User: A redox-active cysteine marks this site on bacterial Glutaredoxin-3, and I have a 92-residue minibinder for it.

Target: MARDVTVYTTSTCPHCSHVKEFLSQKGVRFKEFNVADDERARDEMVRKTGRMAVPTIIVDGHVVVGFNRSELEKLLMQ

Starting binder: SSIREAEYYLFMADVVMSKIEKVERLLKRGGDKDLKEAKKIIKEVKKEIKDVMKGLELPAVKNYVRRNPVDQGKYLAFKRTLKEKQKILELA

A model of the two together, with the target as the first chain:
């Protein structure tokens, strides 16, 4: 089954580029929302996660705040 | 709580920084649409940067940063950079 992966970013966030590079290297497709440009996505991120932080990744409904490589690998192996 | 308040202002500092970077890119390209968009974003940022700079001085934010060394470098860089950019935005 296709993975439902969403990444919330800003353009100035260094860890955001690391997450995108990691996901790309794993061949994982994802939707990206820039929460500085997209206030609706910003509000949705807060609604879904209760957090105001980037990067924030949602993998099939599971929330990862920040670039936690080991947690992302575990979720992607499910 | 003080954690949510600190998280909010550090996040909004990042948002404002990202908007300023976009303005800089638009001004570098210099097309008519780019300049119009940059002017719109500058209006938004002028208000937001004041609120963020004030928020970064709150005791709750300072206490959070003191207890969380990972965020200290980012916090100081935000304060320095936003102060500089605020001055530049005055000239726009």
């Amino acid at each position: 089954m296709a993975r439902d992966v969403t990444v919330y970013t800003t353009s100035t966030c260094p860890h955001c580029s690391h997450v995108k590079e990691f996901l790309s290297q794993k061949g994982v497709r994802f939707k990206e929302f820039n929460v500085a440009d997209d206030e609706r996505a910003r509000d949705e991120m807060v609604r879904k996660t209760g957090r105001m932080a980037v990067p924030t990744i949602i993998v099939d409904g599971h929330v990862v705040v920040g670039f936690n490589r080991s947690e992302l690998e575990k979720l992607l192996m499910q | 709580s003080s954690i949510r308040e600190a998280e909010y202002y550090l996040f909004m500092a990042d948002v404002v920084m990202s908007k300023i970077e976009k303005v800089e890119r638009l001004l570098k390209r210099g097309g008519d649409k780019d300049l119009k968009e940059a002017k719109k974003i500058i209006k938004e940022v002028k208000k937001e940067i004041k609120d963020v700079m004030k928020g970064l001085e709150l005791p709750a934010v300072k206490n959070y940063v003191r207890r969380n060394p990972v965020d200290q470098g980012k916090y100081l860089a935000f304060k320095r950079t936003l102060k500089e950019k605020q001055k530049i935005l005055e000239l726009a």

How do they meet?

Expert: Every structure and binding outcome here is computed, not measured. The binder's first helix runs past the target's T10–T12 loop, just before C13, and touches the A36–D37 and R51–A53 stretches.

User: Classify the effect of the binder mutations F11V and V15I on binding: increased, decreased or unchanged?

Expert: Increased, by prediction, so this candidate becomes the incumbent, the design to build on and beat. Both mutations lie in the first helix. F11 packs against the target's V35, R42, M45, M52 and A53; the smaller valine keeps only M52 and A53. I15 retains target A36 and adds R42. The pose shifts, and binder S18 trades its hydrogen bonds with target S11 for one with D37. Less bulk at 11 may let the helix settle differently, though neither mutation is isolated.

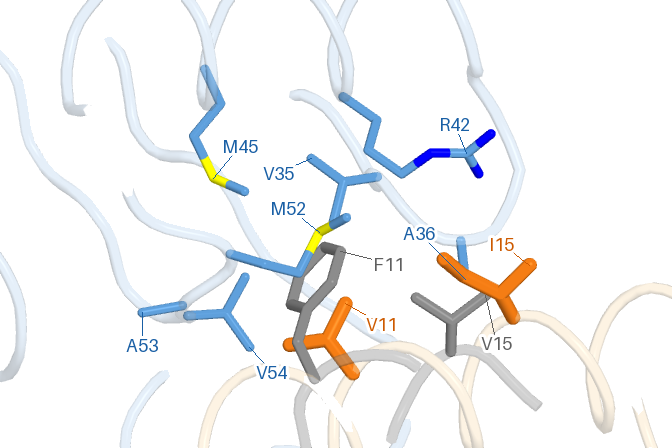
F11V and V15I near the target's A36, R42, M52 and A53, with old side chains gray, new ones orange and target residues blue. These views use one predicted model apiece and draw its polar contacts as dashes; the text counts only contacts that most of the models share.

User: Is I3L, Y8F, D14N and S18H an upgrade over the incumbent?

Expert: No, it's a large predicted downgrade, with no reliable pose. In the incumbent, I3 grazes target R51, Y8 rests on M52, D14 hydrogen-bonds to T10 and T12, and S18 to D37. Disturbing those polar contacts could be costly, but the blame can't be divided.

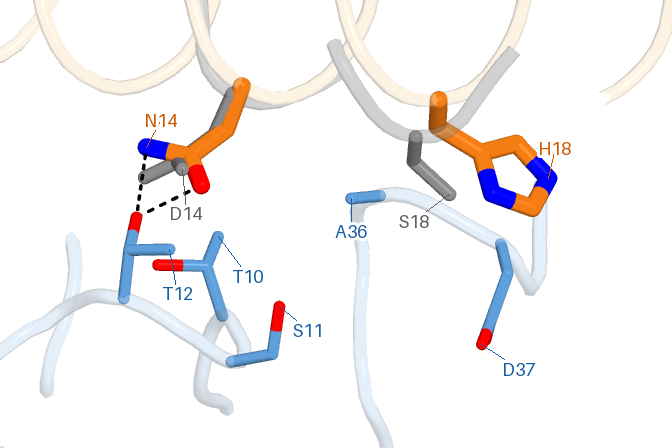
D14N and S18H beside the target's T10, T12 and D37.

User: Before I order R4Y, V11M, D14Y and I15S, do they hurt binding?

Expert: Yes, predicted binding suffers badly, and the binder docks differently. Position 4 leaves target R51 for H15, V54, P55 and G66, while position 11 moves from M52 and A53 to T10 and T12. S15 hydrogen-bonds to the target's A36 backbone, but Y14 finds no steady partner. The new contacts apparently don't replace the old.

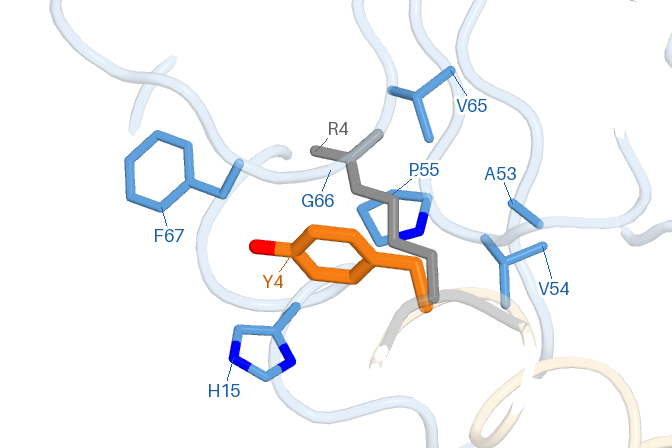
R4Y near the target's H15, V54, P55 and G66, with the old binder laid onto the new pose.

User: What happens when the binder carries R4Q, E7S and F78Y?

Expert: Predicted binding deteriorates sharply, and no convincing complex forms. The incumbent's R4 packs against target R51, E7 makes a salt bridge with it, and F78, in the fourth helix, brushes T12. Serine is probably too short to reach R51.

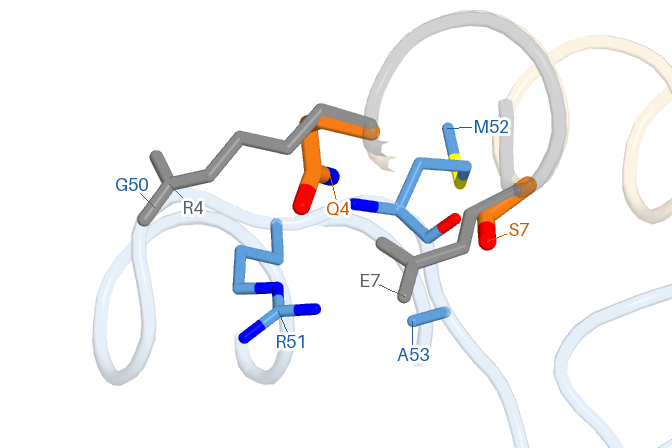
R4Q and E7S by the target's R51 and A53, with the variant laid onto the earlier pose.

User: How would you classify V11M, S18D and K74N?

Expert: Predicted binding is greatly decreased, with no dependable pose. V11 normally sits against target M52 and A53, and the fourth helix's K74 against T12. Aspartate at 18 would face the target's D37, so repulsion is a plausible contributor.

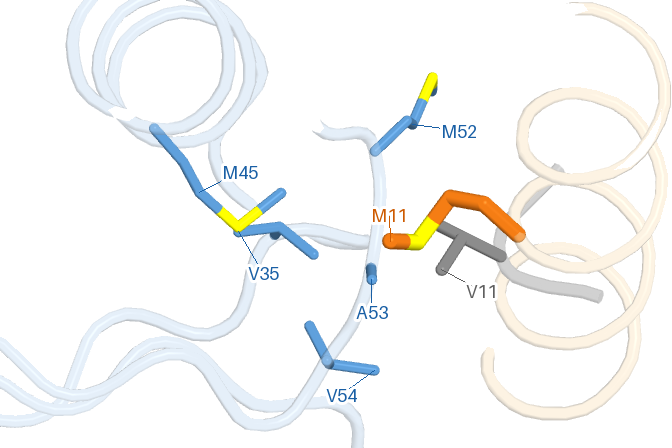
V11M near the target's M52 and A53.

User: Do R4Y, E7I and V70Y improve on the incumbent?

Expert: No, they're a predicted downgrade. Y4 still packs on target R51 and I7 on A53, but the salt bridge to R51 is gone. In a binder loop, position 70 keeps target P14 and loses H15, while binder F78 gains packing on T12. Leaving R51 without a polar partner may outweigh that gain.

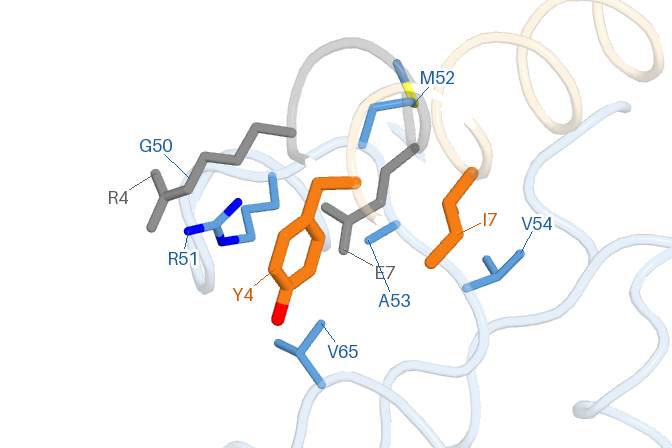
E7I and R4Y beside the target's R51 and A53.

User: Would Y8F, S18K, V70K and D71G hurt binding?

Expert: Yes, severely in the prediction, which cannot place the binder with confidence. The mutations remove Y8's hydroxyl near target M52, replace D37's serine partner, put a charge where V70 meets P14 and H15, and add flexibility where D71 skims H15. No single cause stands out.

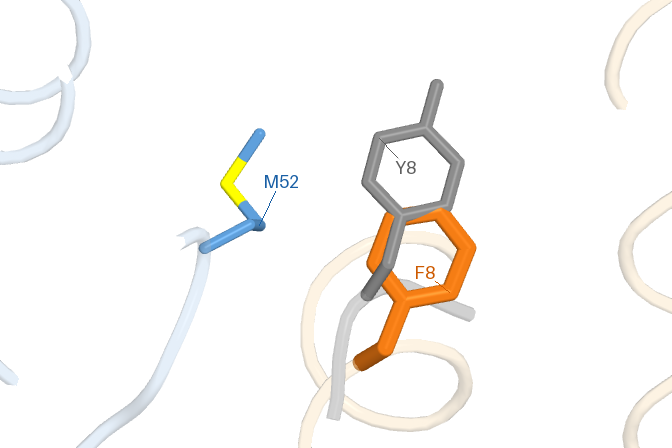
Y8F next to the target's M52.

User: What happens with E7I and K74T?

Expert: Binding probably deteriorates a great deal, and the modelled pose is uncertain. Isoleucine cannot reproduce E7's salt bridge with target R51, and threonine shortens the side chain lying on T12. Both candidates with E7I lose, which suggests that position 7 needs polarity.

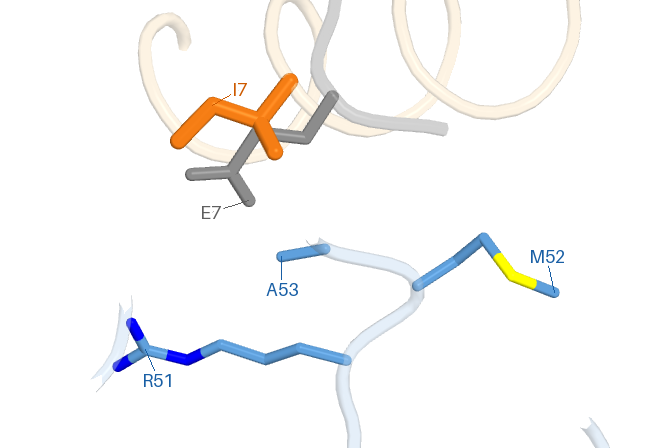
E7I by the target's R51, M52 and A53.

User: Classify Y8F with D14E.

Expert: Decreased, according to the prediction. F8 still packs on target M52. E14 touches T10 and T12 but hydrogen-bonds only to T12, whereas D14 bonds to both. Either that lost bond or the missing tyrosine hydroxyl could matter.

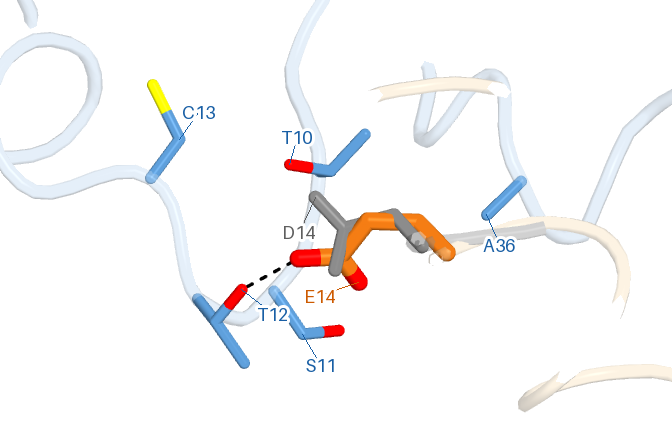
D14E against the target's T10, S11 and T12.

User: Are I3S, R4M, Y8Q and D14N an upgrade?

Expert: No, a steep predicted downgrade. S3 loses its light touch on target R51, although M4 still packs there. Q8 hardly reaches M52, and N14 keeps the hydrogen bond to T12 but not T10. The pose shifts and binder K74 leaves T12, so the interface seems to loosen in several places.

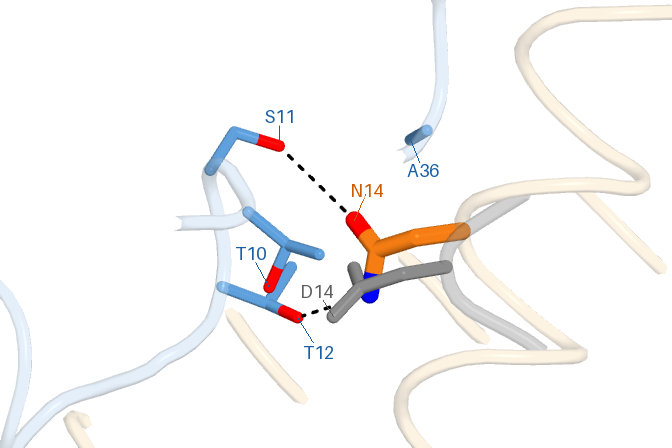
D14N beside the target's T10 and T12.

User: Before I order E7A and D14K, is there a cost to binding?

Expert: Yes, a heavy predicted one, with no credible pose. Alanine cannot pair with target R51, and lysine cannot accept hydrogen bonds from the T10 and T12 hydroxyls as aspartate can. Two polar anchors probably go at once.

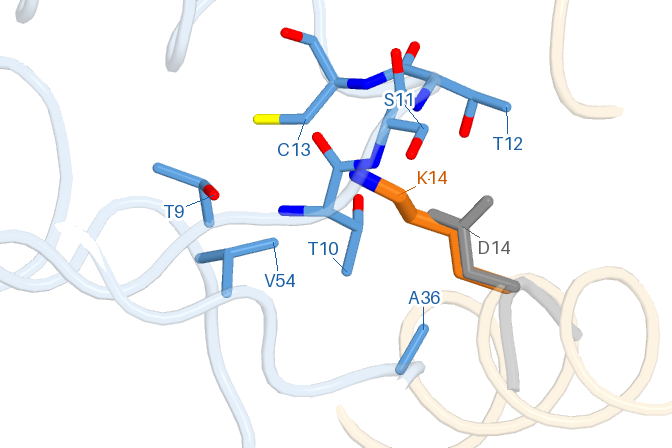
D14K near the target's T10 and T12, with the variant laid onto the earlier pose.

User: What do R4T and Y8F do to binding?

Expert: It probably deteriorates sharply, and the docking becomes unreliable. Threonine lacks the reach of R4, which lies along target R51 despite their like charges. Y8F, over M52, keeps appearing in losing candidates, yet never alone, and the contacts don't reveal a role for the hydroxyl.

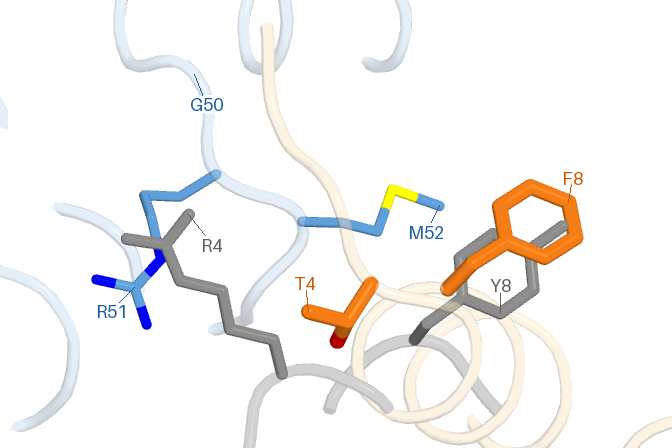
Y8F and R4T beside the target's R51 and M52.

User: Increased, decreased or unchanged for R4E, E7R and S18R?

Expert: Strongly decreased in the prediction, with no settled pose. Glutamate at 4 might complement target R51, and arginine at 18 might complement D37. However, E7R turns the salt bridge with R51 into a meeting of positive charges, a likely liability.

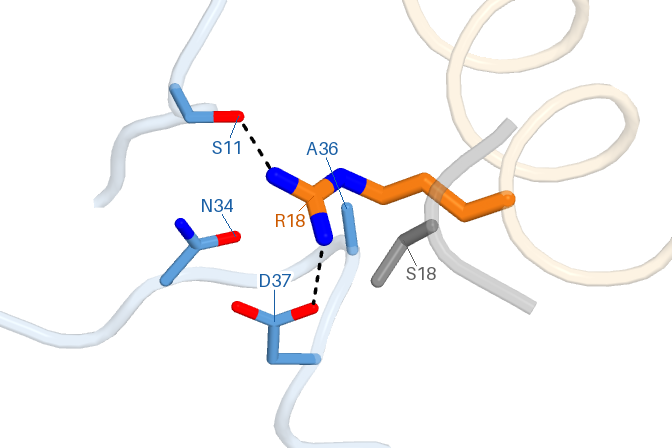
S18R near the target's S11, A36 and D37.

User: Is D14F with S18I an upgrade?

Expert: No, it's a major predicted downgrade, without a trustworthy pose. Neither new side chain can hydrogen-bond, so the target's T10, T12 and D37 would lose their partners. This polar patch appears to suit hydrophobic replacements poorly.

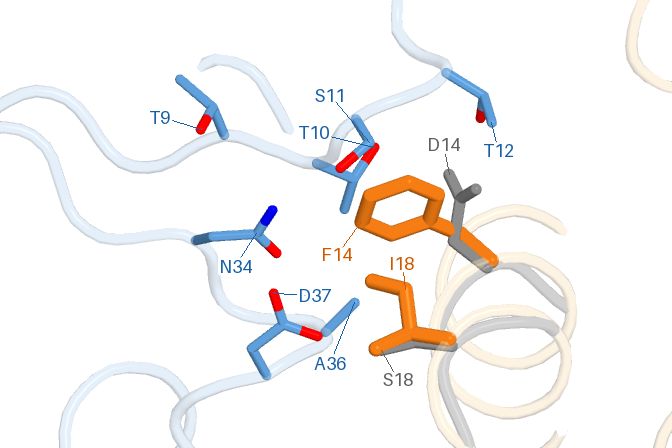
D14F and S18I by the target's T10, T12 and D37, with the variant laid onto the earlier pose.

User: If I order E7Q, I15V, S18R and P69Y, does binding suffer?

Expert: No, they're predicted to help, and this candidate becomes the incumbent. Q7 replaces the salt bridge to target R51 with a hydrogen bond and stays on A53. V15, the starting residue, keeps A36 and R42. R18 forms a salt bridge with D37 and a hydrogen bond with target S11.

In the binder's loop, Y69 packs on target P14, where proline had no steady contact. Binder N68 gains a hydrogen bond to H15 and F78 packs on T12, while V70 leaves P14 and K74 leaves T12. S18R also appears in the losing candidate with R4E and E7R, so any benefit depends on its company.

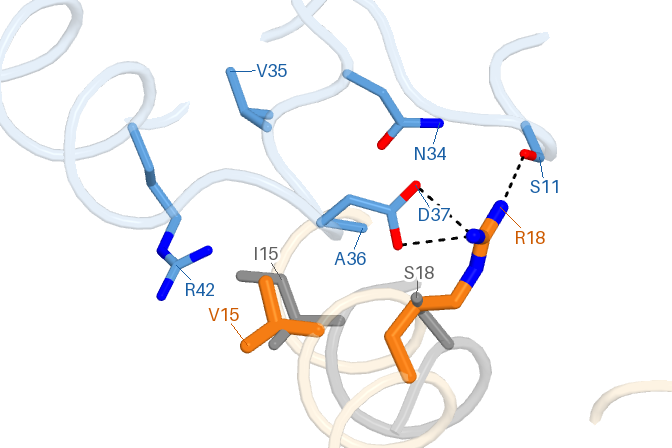
S18R and I15V near the target's S11, A36, D37 and R42.

User: What happens when that incumbent takes D14E, Y69F and F78V?

Expert: Binding probably improves, making this the new incumbent. E14 keeps hydrogen bonds to the target's T10 and T12 and adds bonds to the backbone of S11 and T12. F69 packs on T12 as well as P14, V78 only grazes T12, and binder V11 gains T10. D14E loses earlier alongside Y8F, so the longer acid may need these surroundings, or the other mutations may drive the outcomes.

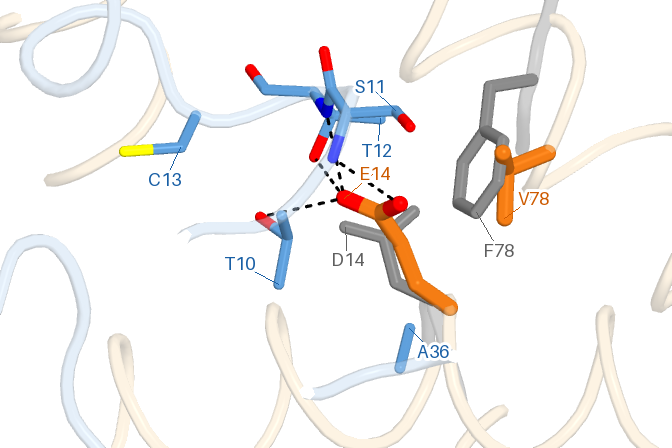
D14E and F78V around the target's T10, S11 and T12.

User: Which design comes out best overall?

Expert: That one, with a confidently modelled interface and far better predicted binding than the start. It carries E7Q, F11V, D14E, S18R, P69F and F78V.

Final binder: SSIREAQYYLVMAEVVMRKIEKVERLLKRGGDKDLKEAKKIIKEVKKEIKDVMKGLELPAVKNYVRRNFVDQGKYLAVKRTLKEKQKILELA

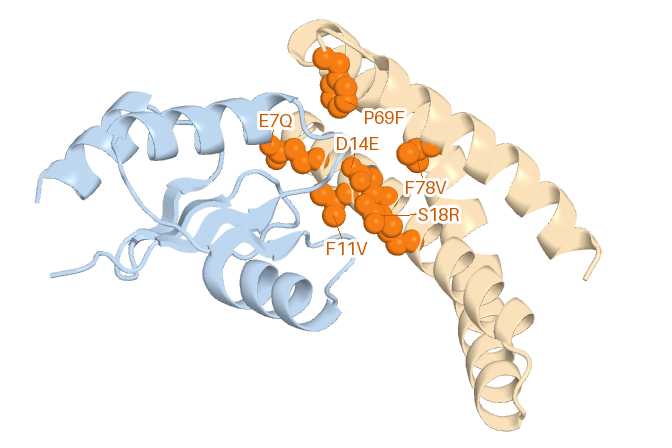
The whole final complex, target pale blue and binder pale orange, with side chains that differ from the start as orange spheres.

User: So what does this target want from a binder?

Expert: The predictions favor a helix with polar anchors around compact hydrophobic residues. Binder position 14 suits an acid that hydrogen-bonds to the target's T10–T12 loop, position 18 an arginine spanning S11 and D37, and position 7 a glutamine or glutamate reaching R51. Valines at 11 and 15 cover target M52 and A36, while R4 and Y8 stay against R51 and M52. Beyond that helix, they favor an aromatic at 69 on target P14, with N68 bonding to H15.

They disfavor short, hydrophobic or positive residues at 7, non-acidic ones at 14, methionine at 11, an acid or hydrophobe at 18, and replacing R4 or Y8. Because mutations always come in groups here, each preference is an inference.